The target is a GlcG/HbpS family heme-binding protein from Streptomyces lunaelactis.

Target sequence: MSINLDTAQTMVERARARAVAIGVPMNIAVVDGGGHLLAFARMDGAILGSIDIALAKAKTSILFNGASENLWEFCKPGGPAPATEYTNGGLIPYAGGLPVHDDNDTLIGAIGISGGMPVQDGEVARIAFGKEAR

Starting antibody Fv, with the heavy chain (HC) and light chain (LC) each numbered sequentially: VH: EVQLVESGGGLVQPGRSLTLSCGASGFRFSKYAMHWVRQAPGKGLEWVSGINPRGSFAGYADSVKGRFIISRDNAKNSLYLHMRSLTAEDTALYYCAKSNYDSDSLMDAFAYWGQGTLVTVSS VL: QSVLTQPPSVSAAPGQKVAISCSGSTSNTQLLGVSWYQQFPGTAPKLLLYDVSDRASGIPDRFSGSKSGTSATLGITGLQTGDEAVYFCSTWDESLRTQLFGGGTKLTVL

Every structure and binding verdict here comes from prediction rather than experiment.

## Mutant 1: HC 98, 108 and 112

Are HC Lys98Asn, Asp108Phe and Tyr112Phe, taken together, a good idea or a bad idea for binding? A bad idea: predicted binding drops sharply, and the parent sequence stays.

All three sit in CDR-H3. HC Phe108 lies against the target's Arg126 as the aspartate does, but offers that positive side chain no negative charge. HC Asn98 gives up a faint contact with target Glu132, and HC Phe112 no longer rests on target Arg134. Removing charged and polar groups beside such a charged surface may be costly, though the blame cannot be divided.

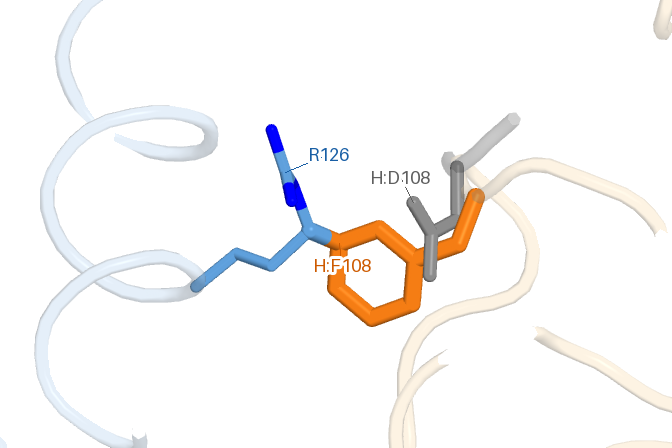
HC Asp108Phe beside target Arg126, with the old side chain in gray, the new one in orange and the target in blue. The close-ups each come from a single predicted structure, whose polar contacts are dashed; some don't hold up in repeat predictions, and the text doesn't count them.

## Mutant 2: HC 100, LC 32 and 57

True or false: relative to the parent sequence, HC Asn100Tyr with LC Leu32Phe and Ser57Tyr would favor binding? False; the mutant is predicted to bind far worse and is set aside.

Both tyrosines gain contacts. HC Tyr100 lies along the target's Lys131 and Glu132, with a backbone hydrogen bond to the latter, and LC Tyr57 meets target Arg134. In CDR-L1, however, LC Phe32 keeps target Val119 but loses Gln120, while HC Met107 also slips off that valine. The ring may fit this helix poorly, but it is never tested alone.

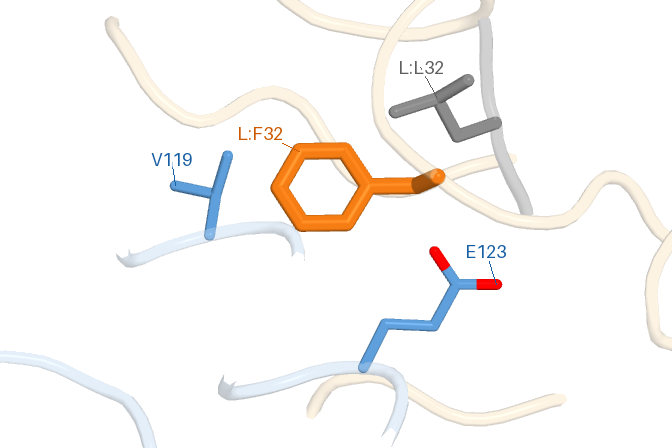
LC Leu32Phe near target Val119 and Glu123, with the old binder laid onto the new pose.

## Mutant 3: HC 103

Suppose you are deciding whether to order HC Ser103Trp: does it bind better or worse than the parent sequence? Far worse, by prediction, so it is not kept.

The small serine in CDR-H3 nestles against the target's Phe129. With tryptophan, the model finds no reliable placement, so there are no new contacts to read. A plausible inference is that the large indole lacks room.

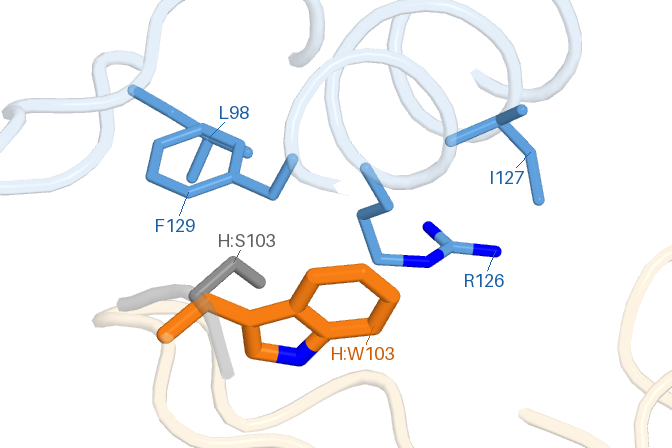
HC Ser103Trp with target Leu98, Arg126, Ile127 and Phe129.

## Mutant 4: HC 102

Does HC Asp102Tyr do anything to binding at all? Not really; it is predicted to be about neutral, and the parent sequence stands.

The aspartate in CDR-H3 hydrogen bonds to the backbone of the target's Gly130. Tyrosine preserves the backbone-to-backbone bond, adds a bond to the main chain of target Phe129, and spreads along that loop as far as Glu132. Elsewhere, contacts with target Asp103, Glu73 and Gly66 fade, perhaps canceling the gain.

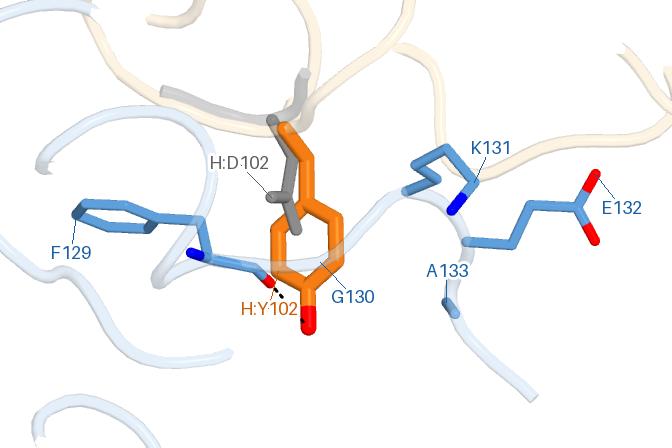
HC Asp102Tyr along the target loop from Phe129 to Ala133.

## Mutant 5: HC 103

What about HC Ser103Phe, good idea or bad? Bad: computed binding falls steeply, and the substitution is dropped.

The ring touches the target's Arg126 and Lys131 as well as Phe129, but the binder shifts its pose. In CDR-H1, HC Arg28 loses its salt bridge to target Asp103, and HC Lys31 its hydrogen bond to target His101. New contacts form, apparently without compensating. Together with the tryptophan result, this suggests that HC 103 has too little space for an aromatic side chain.

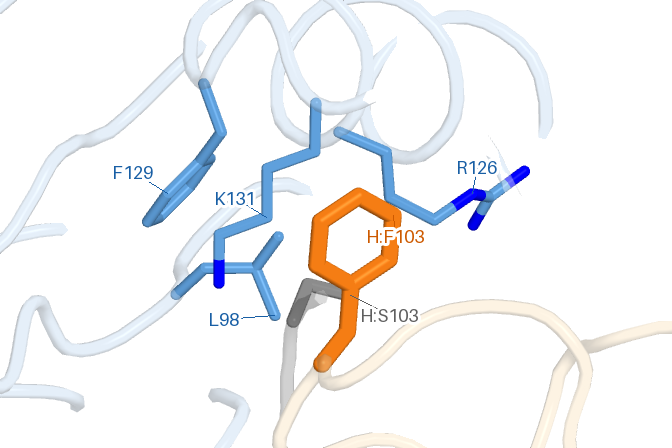
HC Ser103Phe among target Leu98, Arg126, Phe129 and Lys131.

## Mutant 6: HC 32, 57 and 105

True or false: combining HC Tyr32Ile, Phe57Leu and Ser105Gln would favor binding? False; it is predicted to disfavor binding strongly, so the parent sequence remains.

HC Ile32 still touches the target's Glu132 but lacks the tyrosine's hydrogen bond to its backbone. In CDR-H2, HC Leu57 reaches only target Asn70, whereas the phenylalanine also covers Glu73 and Phe74. HC Gln105 trades a hydrogen bond to target Glu69 for bonds to Gly122 and Arg126, and leans on Leu98. Any of these changes could contribute to the drop.

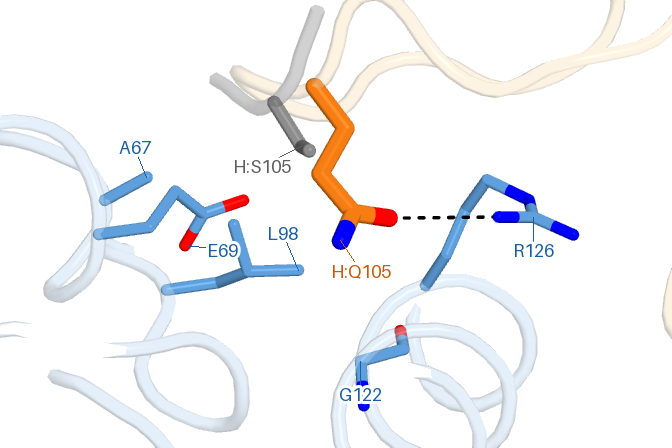
HC Ser105Gln among target Ala67, Glu69, Leu98, Gly122 and Arg126.

## Mutant 7: HC 100

If you ordered HC Asn100Thr, should you expect better or worse binding? Neither: the prediction is about the same, and the parent sequence is retained.

The asparagine only grazes the target's Lys131, and threonine makes no lasting contact, so there is probably little to lose. A new salt bridge between LC Asp51 and target Arg18 comes with some lost packing elsewhere.

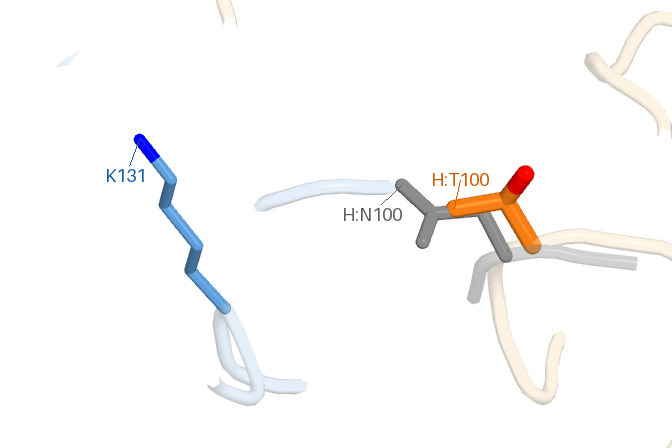
HC Asn100Thr near target Lys131.

## Mutant 8: HC 102, LC 54

Does pairing HC Asp102Tyr with LC Asp54Thr affect binding? Hardly; modelled binding holds steady, and neither substitution is adopted.

This time HC Tyr102 rests on the target's Lys131 and Glu132 without the hydrogen bonds to Gly130. In CDR-L2, LC Thr54 cannot maintain the salt bridge to target Arg18, though the backbone of LC Asp51 picks up that arginine. Since the tyrosine alone is also neutral, the bridge seems dispensable.

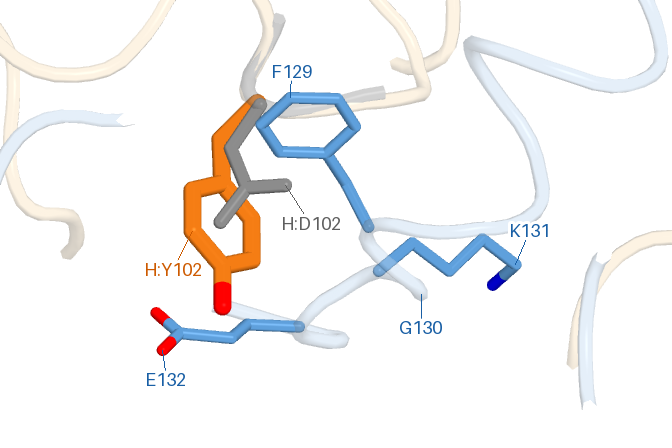
HC Asp102Tyr beside target Phe129, Gly130, Lys131 and Glu132.

## Mutant 9: HC 28

Is HC Arg28Lys a good move or a bad one? A good one: predicted affinity rises, and this mutant becomes the parent sequence.

In CDR-H1, the arginine packs against the target's Asp103, forms a salt bridge with it and hydrogen bonds to its backbone. Lysine keeps only the backbone bond, while nearby HC Lys31 takes over the salt bridge. The acidic loop may suit this arrangement of positive charges better, but the contacts do not clearly explain the gain.

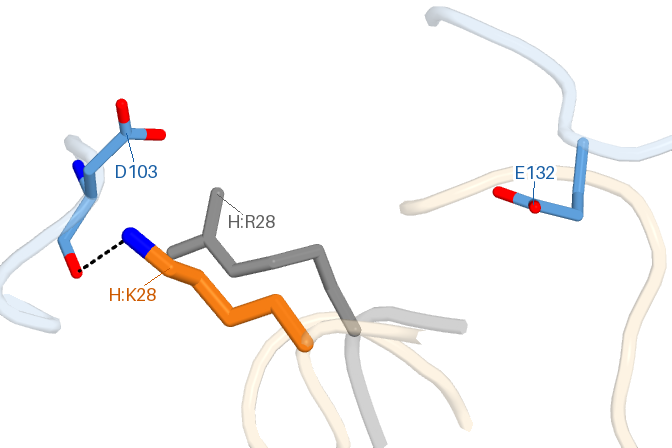
HC Arg28Lys with target Asp103 and Glu132.

## Mutant 10: LC 50

True or false: LC Tyr50Ile would favor binding over the parent sequence? False; binding is expected to be essentially unaffected, so the tyrosine stays.

This framework tyrosine lies against the target's Lys131 and hydrogen bonds to it. Isoleucine, shorter and without a hydroxyl, does neither. CDR-H3 gains packing on target Gly66, Arg126 and Gly130, which may offset this and other losses.

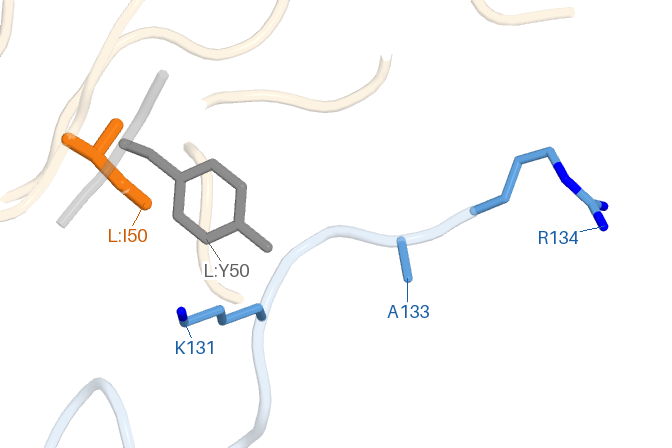
LC Tyr50Ile near target Lys131, Ala133 and Arg134.

## Mutant 11: HC 32 and 108, LC 28

Would a mutant carrying HC Tyr32Ser, HC Asp108Glu and LC Asn28Ser bind better or worse? Worse; predicted binding declines, and it is passed over.

HC Ser32 no longer reaches the target's Glu132, which the tyrosine both packs against and hydrogen bonds to. HC Glu108 keeps the negative charge but loses the salt bridge that the aspartate makes with target Arg126 in the current parent sequence. LC Asp51 loses its bridge to that arginine too. Side-chain length may therefore matter as well as charge. LC 28 makes no stable contact either way.

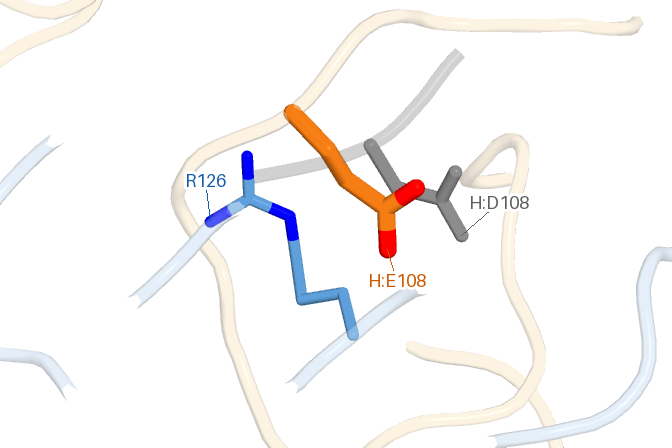
HC Asp108Glu beside target Arg126.

## Mutant 12: HC 101 and 105

Do HC Tyr101Val and Ser105Val make any difference to binding? Yes, they are predicted to weaken it greatly, and the parent sequence is kept.

In CDR-H3, HC Tyr101 spans the target's Arg126, Ile127 and Lys131, where a helix gives way to a loop. Valine reaches only the arginine. HC Val105, like the serine, merely brushes its target neighbors. Losing the broad aromatic surface is the likelier cause, although the two substitutions are not separated.

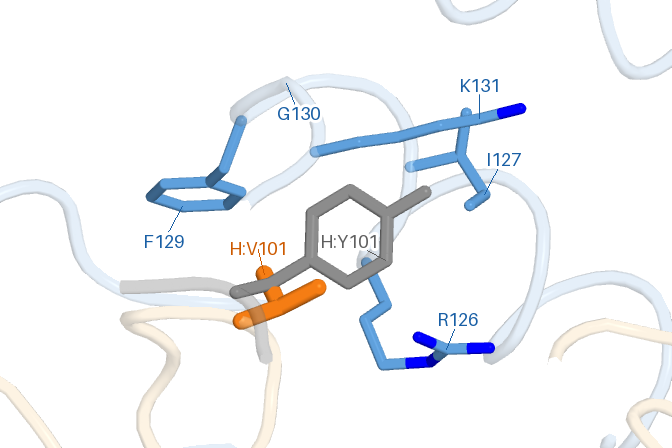
HC Tyr101Val with target Arg126, Ile127, Phe129, Gly130 and Lys131.

## Mutant 13: HC 57, LC 51

Good idea or bad idea: HC Phe57Leu with LC Asp51Glu? A bad one; predicted binding is much weaker, and neither is carried forward.

In the parent sequence, HC Phe57 covers the target's Asn70 and Glu73. LC Asp51 forms a salt bridge with target Arg126 and touches Ile127, while sitting close to the like-charged Glu123. The mutant yields no trustworthy pose, so explanations are tentative. A longer acid might worsen that repulsion, but HC Phe57Leu also appears in an earlier mutant with a steep predicted drop.

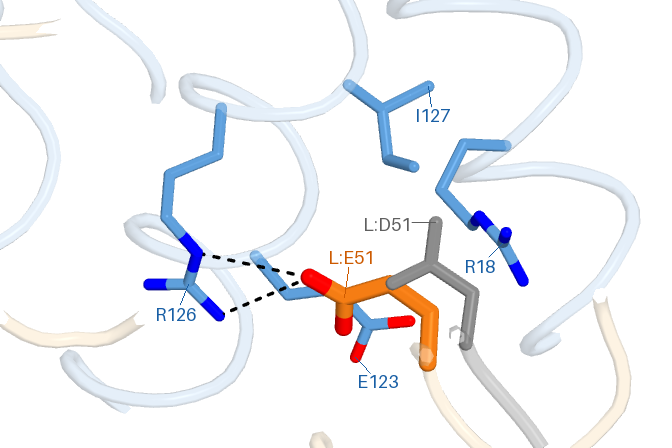
LC Asp51Glu near target Arg18, Glu123, Arg126 and Ile127.

## Mutant 14: LC 33 and 94

True or false: LC Gly33Ser with Glu94Asp would favor binding? True; predicted binding improves, making this the new parent sequence.

The glycine in CDR-L1 scarcely meets the target's Glu123 and Arg126, whereas serine hydrogen bonds to both. A small hydroxyl, able to donate and accept, suits this pair of opposite charges. In CDR-L3, LC Asp94 settles more firmly against target Val119 than the glutamate does. Either could help, and the gain comes despite HC Tyr32 letting go of target Glu132.

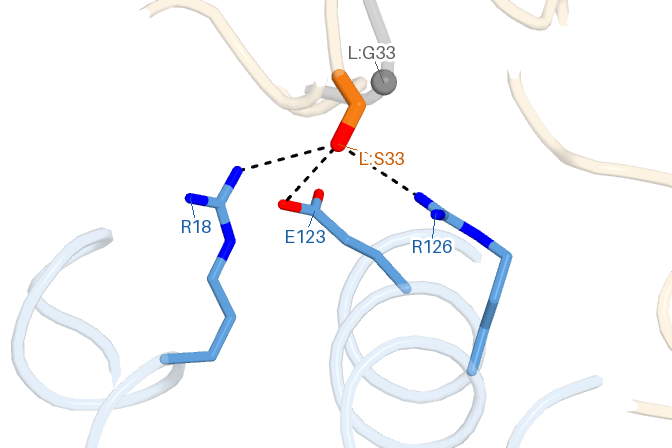
LC Gly33Ser with target Arg18, Glu123 and Arg126.

## Mutant 15: HC 100 and 103, LC 29

Before ordering HC Asn100Tyr, HC Ser103Ala and LC Thr29Ile together, would you expect better or worse binding? Better, according to the prediction, and all three join the parent sequence.

HC Tyr100 keeps the backbone hydrogen bond to the target's Glu132 and adds packing against Lys131 and Glu132. HC Ala103 stays small and preserves contact with target Arg126 and Phe129. LC Ile29 has no steady target contact, though LC Leu31 and Leu32 gain packing on the target helix at Val119 and Glu123. The credit cannot be apportioned. HC Asn100Tyr also appears in mutant 2, so its companions or background evidently matter.

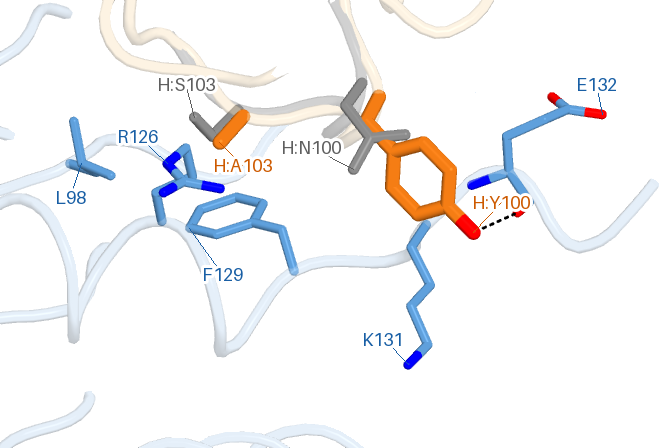
HC Asn100Tyr and Ser103Ala with target Leu98, Arg126, Phe129, Lys131 and Glu132.

## What the target wants

The best design carries HC Arg28Lys, Asn100Tyr and Ser103Ala with LC Thr29Ile, Gly33Ser and Glu94Asp. It is predicted to bind far better than the start, with a confidently modelled interface.

Final sequence: VH: EVQLVESGGGLVQPGRSLTLSCGASGFKFSKYAMHWVRQAPGKGLEWVSGINPRGSFAGYADSVKGRFIISRDNAKNSLYLHMRSLTAEDTALYYCAKSYYDADSLMDAFAYWGQGTLVTVSS VL: QSVLTQPPSVSAAPGQKVAISCSGSTSNIQLLSVSWYQQFPGTAPKLLLYDVSDRASGIPDRFSGSKSGTSATLGITGLQTGDEAVYFCSTWDDSLRTQLFGGGTKLTVL

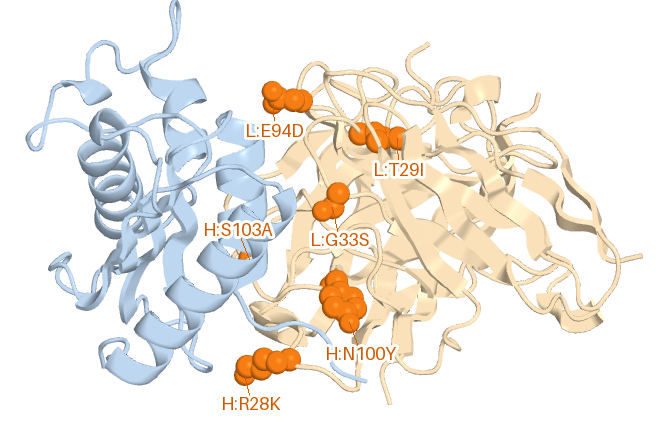
The whole final complex, with the target in pale blue, the binder in pale orange and the side chains that differ from the start as orange spheres.

The predictions favor a binder whose CDR-H3 follows the target's Val119 to Ile127 helix and the loop after it. That means a broad aromatic at HC 101, a small residue at HC 103, and room for tyrosine at HC 100, with backbone hydrogen bonds to target Gly130 and Glu132. Target Arg126 is met by aspartates at HC 108 and LC 51, and target Glu123 by a small hydroxyl at LC 33. HC Met107 and LC Leu31 and Leu32 supply aliphatic cover around target Val119. On the heavy-chain side, the favored design presents HC Lys28 and Lys31 to target Asp103, HC Lys98 to Glu132, and HC Phe57 to Asn70.

The tested changes at HC 102, LC 50 and LC 54 leave predicted binding about level. The clearest thing to avoid is an aromatic ring at HC 103. With less certainty, because these changes come in combinations, the predictions also discourage shrinking the aromatics at HC 32, 57 and 101, putting a ring at LC 32, or replacing the aspartates at HC 108 and LC 51, even with glutamate.